The target was a YCII-related domain-containing protein, possibly a single domain of it, and the binder was a nanobody, numbered here sequentially along its chain.

Target sequence: MQQYLLSIYQPDGPTPPPEFLEPIMRNVAAVNEEMQAAGAWVFTAGLHEPSTATVLRLKDEDVLTTDGPYVEGKEHIGGFTVIQAPDLDAALEWGGKLARAITLPIEVRPLRDGTCGG

Starting nanobody: QVQLQESGGGLVQAGDSLRLSCAASGRTLSTYTAGWFRQAPGKEREFVAASTYYPKYADSVKGRFTISRNNAKNTVYLQMNSLKPEDTAVYYCVASSGALDEDTDPDDPDNYWGQGTQVTVSS

A model of the two together, with the target as the first chain:
Amino acid sequence: MQQYLLSIYQPDGPTPPPEFLEPIMRNVAAVNEEMQAAGAWVFTAGLHEPSTATVLRLKDEDVLTTDGPYVEGKEHIGGFTVIQAPDLDAALEWGGKLARAITLPIEVRPLRDGTCGG
Amino acid sequence: QVQLQESGGGLVQAGDSLRLSCAASGRTLSTYTAGWFRQAPGKEREFVAASTYYPKYADSVKGRFTISRNNAKNTVYLQMNSLKPEDTAVYYCVASSGALDEDTDPDDPDNYWGQGTQVTVSS
């Protein structure tokens, strides 16, 4: 089974009101349950805001740390799910269900074979 | 099946405010994205607002209209400020298991519509 990363992208800005989040979170949970029942689910996690990120870079022989995200754009990754599916079409069907549930863009990218942590 | 009933429409003057309500029954609104569309005489139904992750608004209403919801009361609202004659339309509440935006197909079976409430804004 090929693994795929489903990344949720969101614009920078404040957290939506709880009343807007309730149906979204419930619908996302339902998609996760469908993935688990089908044997497609591997792992999911939400991420804290980009301001909590730290970038480490090698400069000469030292590792330098810089607060903030690596990419400073108008959008950022807010969370992700790793799935396994027989092919990209099956992975895109899962991505479509997730996109419908969360109402945010989903990027689907296949994982390489032989990657550690699989 | 979710059933939707709009209320709060009426006749007002330009510059006035109105608040539309949409009460859901049959199923809880908390599992749906709720939104508003409108249809002016002789025009196609057009998107107004949606309670997506980040609320979306049609360009023509941004800054004047605000969508909100009360899941405990199974109700979604549209606060309409600074009303213009161009806002005259039948306003429809919609509930969807997915996204609502300008590209939403009104015939999509995932969307449930109310009966509509008339808003008339006189100059």

The site comprised a helical stretch of the target from Glu19 to Asn27, the nearby Gln10, Pro11 and Pro16, and a segment from Arg100 to Leu104. All structures and binding outcomes were predicted computationally rather than measured. Each mutant of the nanobody was made from, and compared with, the best design so far, termed the reference.

The first mutant had lysine in place of Ser30 (CDR1), which hydrogen-bonded to target Arg26, and threonine in place of Ser97 (CDR3), which grazed target Asn27 and Arg100. In silico, affinity declined relative to the reference. No reliable binding mode emerged to explain why.

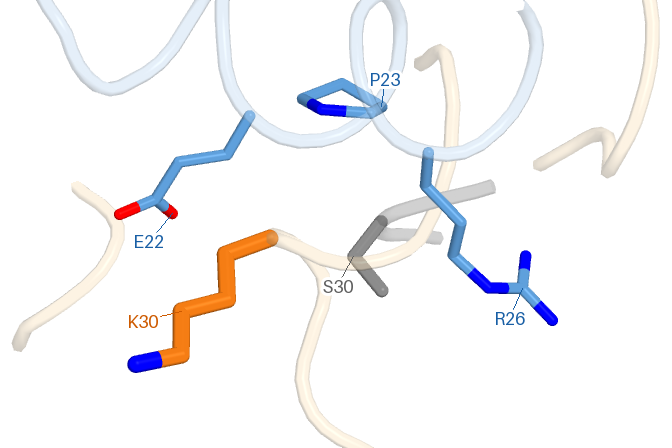
Lysine in place of Ser30 near target Glu22, Pro23 and Arg26, with the old side chain gray, the new one orange and target residues blue. Here and below, any dashes link polar atoms that lie close in one sampled model; a bond that most other predictions lack is treated as absent in the text.

Valine was tried in place of Tyr54 (CDR2), which hydrogen-bonded to target Gln10 and the Pro11 backbone and lay against Pro11, Pro16 and Leu104. Predicted binding was superior, and this mutant became the reference. Valine kept only the Pro11 contact, but binder Tyr53 gained packing against Gln10. The smaller side chain may have let its neighbor settle, outweighing the lost hydrogen bonds.

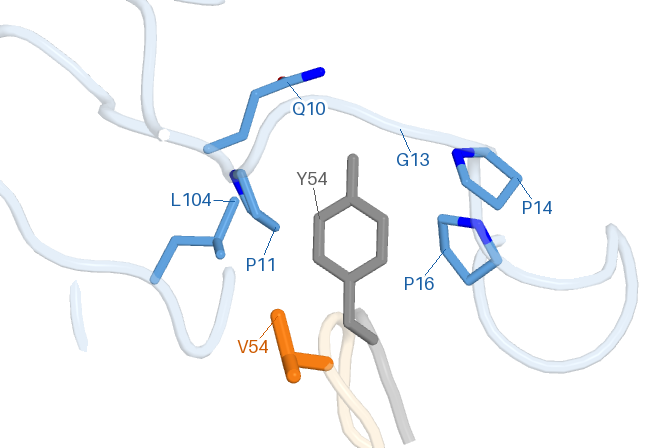
Valine in place of Tyr54, with target Gln10, Pro11, Pro16 and Leu104.

Lysine in place of Ser30, still hydrogen-bonded to target Arg26, was next paired with valine in place of Thr33 (CDR1), which had no stable contact. By the model's reckoning this was a stronger binder, and both mutations were carried forward. Lys30 lay against target Glu22 and Arg26, and Val33 brushed Thr103. Added nonpolar contact may have offset the proximity of two positive charges, though neither mutation was isolated.

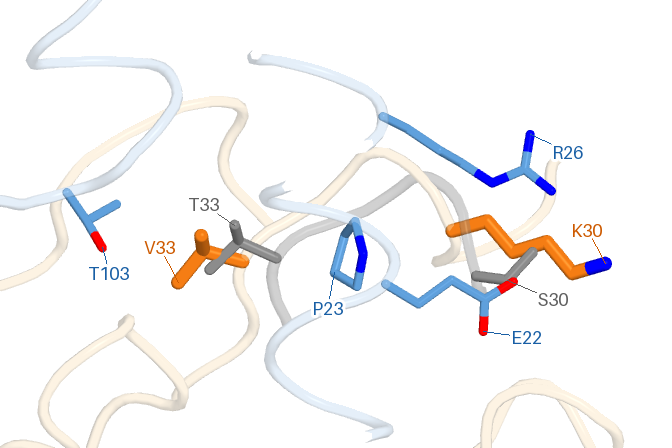
Lysine in place of Ser30 and valine in place of Thr33, with target Glu22, Arg26 and Thr103.

Another mutant combined isoleucine in place of Val33, aspartate in place of Tyr53 and leucine in place of Ser97. Val33 and Ser97 made only glancing contacts, whereas Tyr53 packed against target Gln10, Pro16, Leu21 and Leu104 and hydrogen-bonded to Gln10 and, through backbone, Thr103. Computed affinity fell sharply, with no credible pose. A short, charged side chain in this largely hydrophobic pocket was a plausible cause.

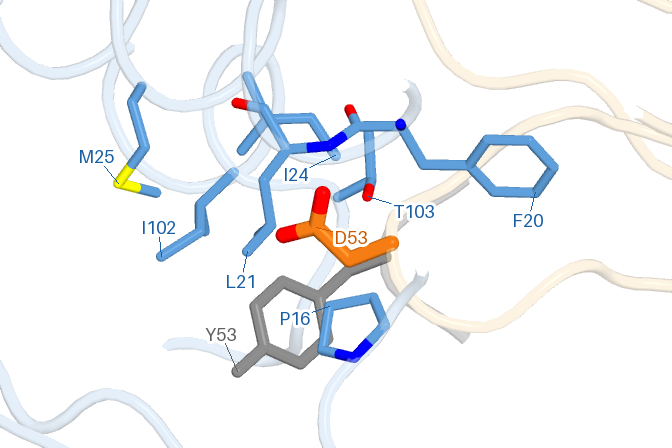
Aspartate in place of Tyr53, overlaid on the earlier pose, with target Pro16, Leu21, Ile24 and Thr103.

Arginine in place of Leu29 (CDR1), which skimmed target Pro23, accompanied leucine in place of Ser51 (CDR2), which rested on target Phe20. Predicted binding was far inferior, and the complex could not be modelled with confidence. Leucine may have crowded Phe20, or arginine may have disturbed CDR1.

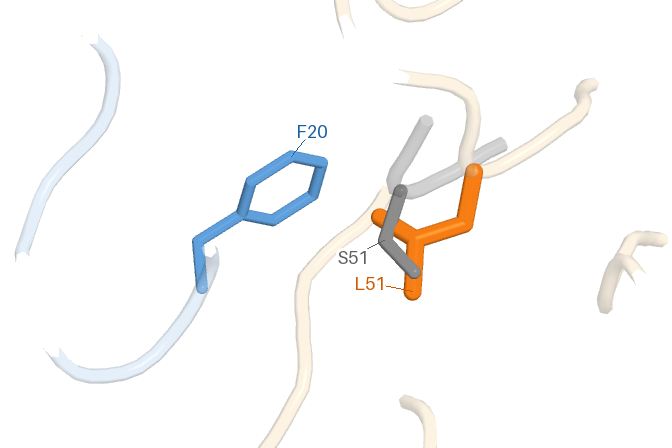
Leucine in place of Ser51, with target Phe20.

Threonine in place of Val33, at the edge of target Thr103, was combined with aspartate in place of Ser51, beside target Phe20. The model judged this a much weaker binder and found no dependable pose. Threonine had been tolerated earlier, so suspicion fell on the carboxylate, a poor partner for an aromatic face.

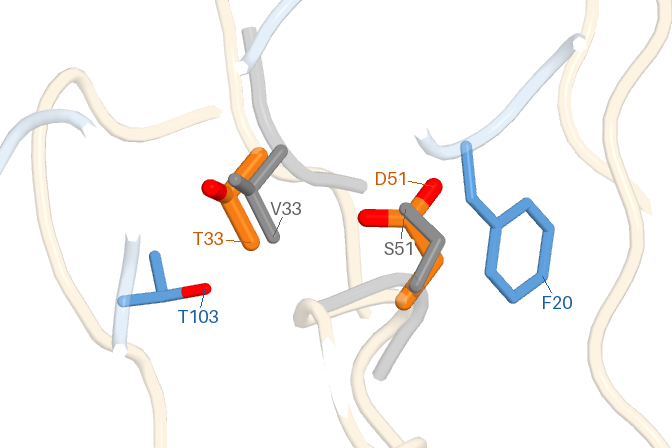
Aspartate in place of Ser51 and threonine in place of Val33, with target Phe20 and Thr103.

Methionine was introduced in place of Thr31 (CDR1), which made a backbone hydrogen bond with target Asn27, and leucine in place of Pro55 (CDR2), which packed against target Phe20. In silico, affinity dropped steeply, and the pose was uncertain. Losing proline's rigidity may have loosened CDR2, although methionine could also have contributed.

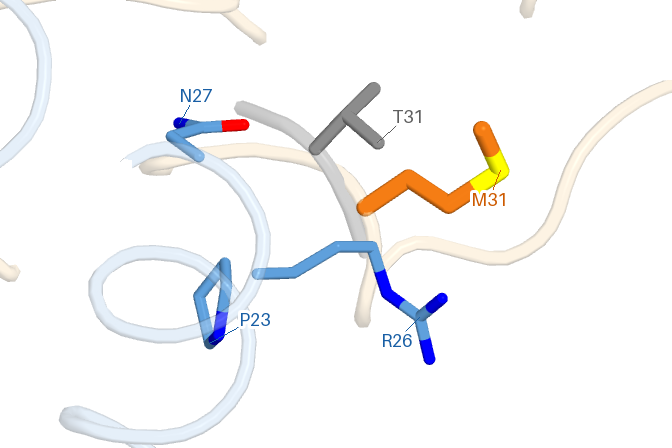
Methionine in place of Thr31, with target Pro23, Arg26 and Asn27.

Glycine in place of Tyr53 alone removed the ring lying among target Gln10, Pro16, Leu21 and Leu104. Modelled binding was far inferior, without a reliable pose. Glycine would leave the pocket empty and the loop more flexible, suggesting that Tyr53 was an anchor.

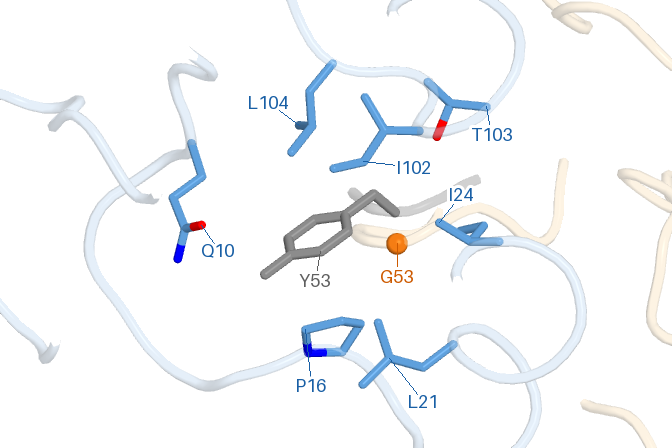
Glycine in place of Tyr53, overlaid on the earlier pose, with target Gln10, Pro16, Leu21 and Leu104.

The next mutant carried serine in place of Lys30, arginine in place of Val54 and valine in place of Gly98 (CDR3). Lys30 contacted target Glu22 and Arg26, Val54 contacted Pro11, and Gly98 grazed Arg100 and Thr103. It was predicted to be a much weaker binder, with no convincing pose. A long, charged arginine may have suited the proline-rich surface poorly, but the effects could not be separated.

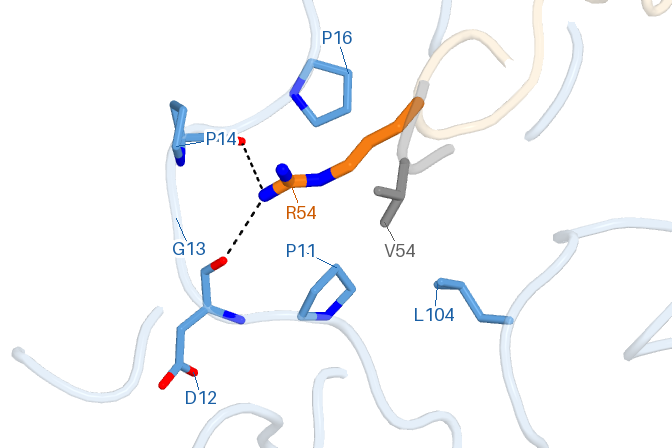
Arginine in place of Val54, with target Pro11, Asp12, Pro14 and Pro16.

Threonine in place of Ser97, which lightly touched target Asn27 and Arg100, was then tested alone. In silico, affinity was on par with the reference, which was retained. Thr97 formed a backbone hydrogen bond with Asn27, apparently adding little at this peripheral position.

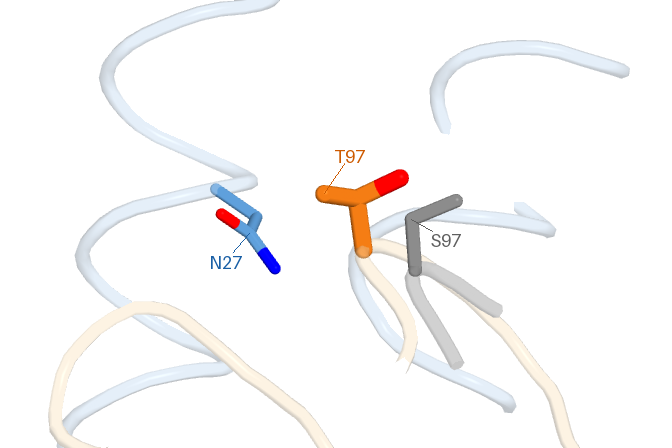
Threonine in place of Ser97, with target Asn27.

Serine was tried in place of Pro109 (CDR3), which had no lasting target contact. Predicted binding was indistinguishable from that of the reference, which again stood. Serine also stayed clear of the target, consistent with a position outside the interface.

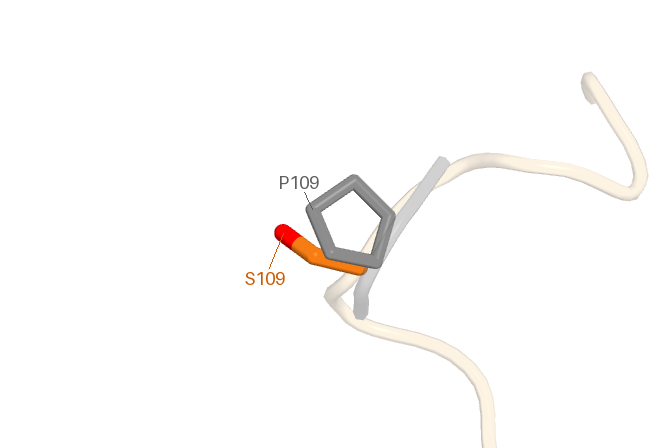
Serine in place of Pro109, with no target residue close enough to draw.

Tryptophan was introduced in place of Val54, which rested on target Pro11. By the model's reckoning this was a far weaker binder, lacking a credible pose. Since tyrosine had been accommodated but valine preferred, the larger indole probably exceeded the available space.

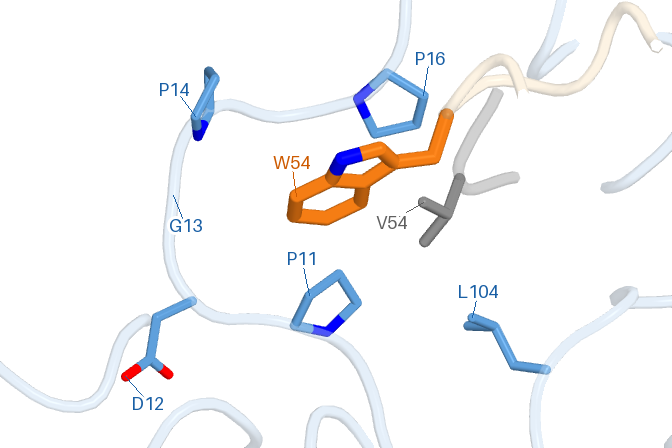
Tryptophan in place of Val54, overlaid on the earlier pose, with target Pro11, Pro14, Pro16 and Leu104.

Valine in place of Lys30, which lay against target Glu22 and Arg26, was paired with methionine in place of Val54, next to target Pro11. Computed affinity declined greatly, and no trustworthy pose was obtained. Valine may have matched the charged helix surface poorly, or flexible methionine may have fitted less well than a compact side chain.

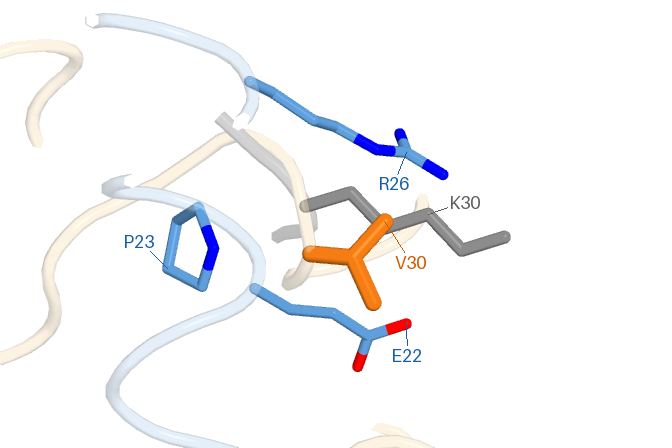
Valine in place of Lys30, with target Glu22, Pro23 and Arg26.

Glutamate in place of Tyr32 (CDR1), which grazed target Pro23, was combined with threonine in place of Ser97, bordering target Asn27 and Arg100, and serine in place of the non-contacting Pro109. Predicted binding was superior, and all three mutations entered the reference. Their own contacts were unchanged, while binder Lys30 lost its packing on Glu22 and gained a backbone hydrogen bond with Arg26. The latter two mutations had been neutral singly, pointing to Glu32 or a joint effect, but the contacts gave no clear explanation.

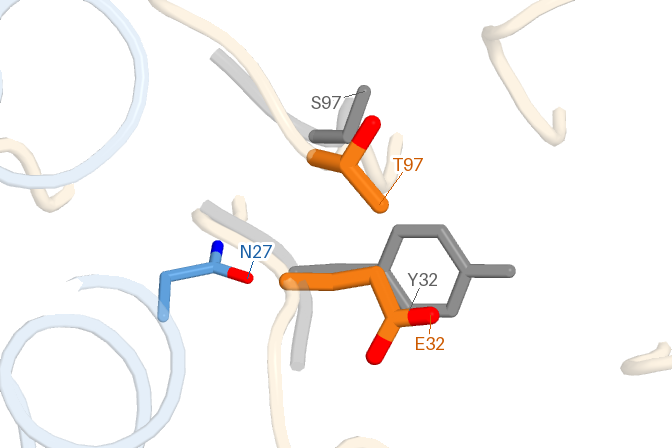
Threonine in place of Ser97 and glutamate in place of Tyr32, with target Asn27.

Asparagine in place of Thr31, a backbone hydrogen-bond partner of target Asn27, accompanied glutamate in place of Gly98, which skimmed target Arg100. The model rated this a weaker binder than the reference. Both contacts persisted, and glutamate formed no salt bridge with Arg100, leaving the decline unexplained.

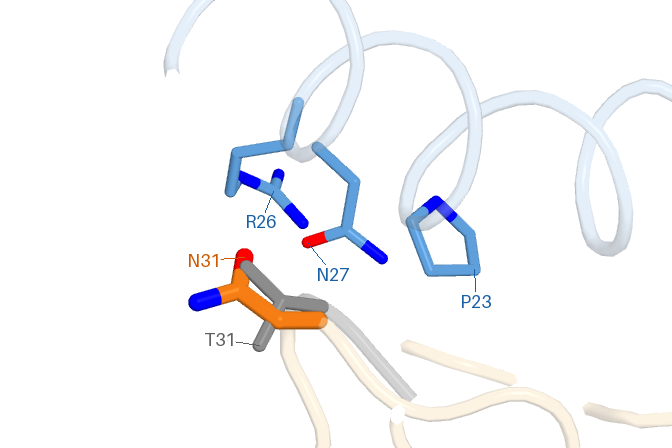
Asparagine in place of Thr31, with target Pro23, Arg26 and Asn27.

A further mutant had tyrosine in place of Lys30, histidine in place of Thr31 and phenylalanine in place of Tyr53. The first two original residues made backbone hydrogen bonds with target Arg26 and Asn27, and Tyr53 filled its pocket while hydrogen-bonding to Gln10 and Thr103. In silico, affinity fell sharply, with no reliable pose. Loss of the tyrosine hydroxyl, or two rings crowding the target helix, could have been responsible.

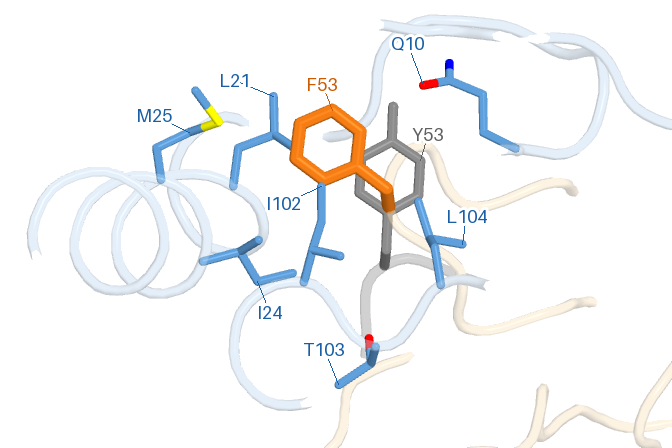
Phenylalanine in place of Tyr53, with target Gln10, Leu21, Ile24 and Leu104.

Serine in place of Lys30, which had a backbone hydrogen bond with target Arg26, was paired with arginine in place of Thr97, near target Asn27 and Arg100. Modelled binding was inferior. Ser30 merely packed against Arg26, while binder Arg97 and Arg69 gained backbone hydrogen bonds with target Asn27 and Glu19, respectively. These gains may not have offset the lost bond or the extra positive charge near Arg100.

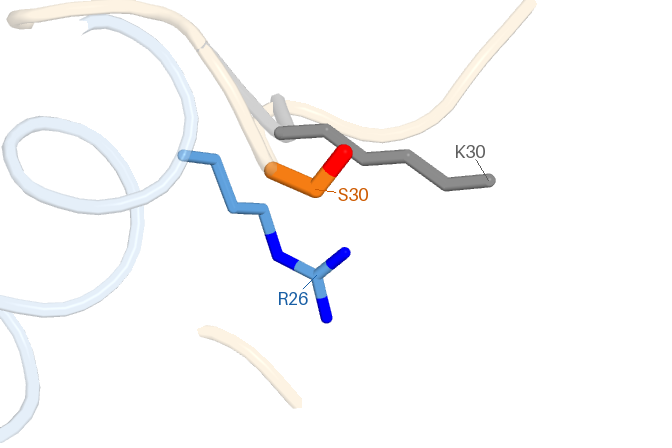
Serine in place of Lys30, with target Arg26.

Serine in place of Lys30, again at target Arg26, was also combined with tyrosine in place of Ala99 (CDR3), which brushed target Arg100 and Thr103. By the model's reckoning this was a far weaker binder. Yet Ser30 hydrogen-bonded to Arg26, Tyr99 packed against Thr103 and binder Tyr53 reached target Ile24, so the contacts did not account for the loss.

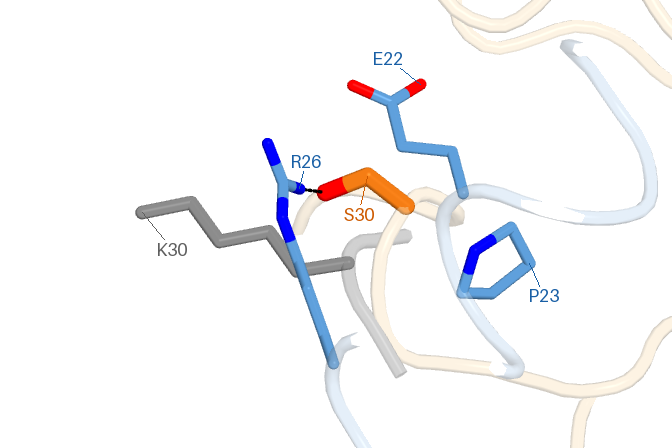
Serine in place of Lys30, with target Glu22, Pro23 and Arg26.

The best design overall carried Lys30, Glu32, Val33, Val54, Thr97 and Ser109. It was predicted to bind far better than the starting nanobody, with a confidently modelled interface.

Final nanobody: QVQLQESGGGLVQAGDSLRLSCAASGRTLKTEVAGWFRQAPGKEREFVAASTYVPKYADSVKGRFTISRNNAKNTVYLQMNSLKPEDTAVYYCVASTGALDEDTDPDDSDNYWGQGTQVTVSS

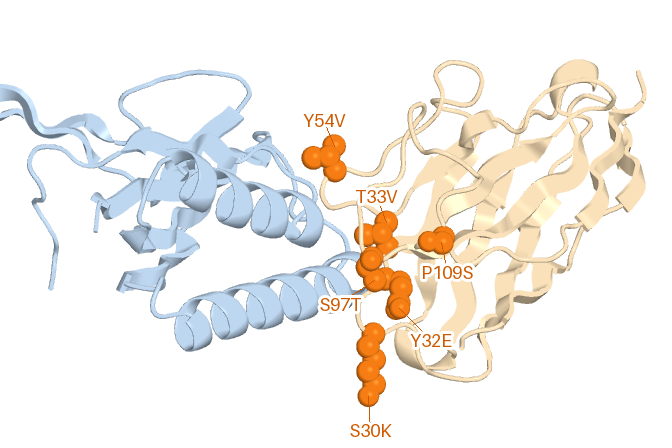
The final complex, with the target pale blue, the binder pale orange and side chains that differ from the start as orange spheres.

The predictions favored an interface centered on CDR2: tyrosine at binder position 53, reaching target Gln10, Pro16, Leu21 and Leu104, and a compact valine at 54 against Pro11. Binder Thr52 rested on target Thr103, while a small, uncharged Ser51, a rigid Pro55 and framework Ile67 and Arg69 surrounded target Phe20. Framework Asn70 and Asn71 hydrogen-bonded to target Glu19, and Asn71 also to Glu22, though the framework was never varied. In CDR1, Lys30 and Thr31 made backbone hydrogen bonds with target Arg26 and Asn27, with Glu32 and Val33 favored only in combination with other mutations.

The predictions most clearly disfavored removing the side chain at binder position 53 or placing tryptophan at 54. Mutants with charge or added bulk at 51, long side chains at 54, leucine at 55 or larger residues at 98 and 99 also fared poorly, although each carried other mutations. Additional contacts alone did not reliably improve predicted binding.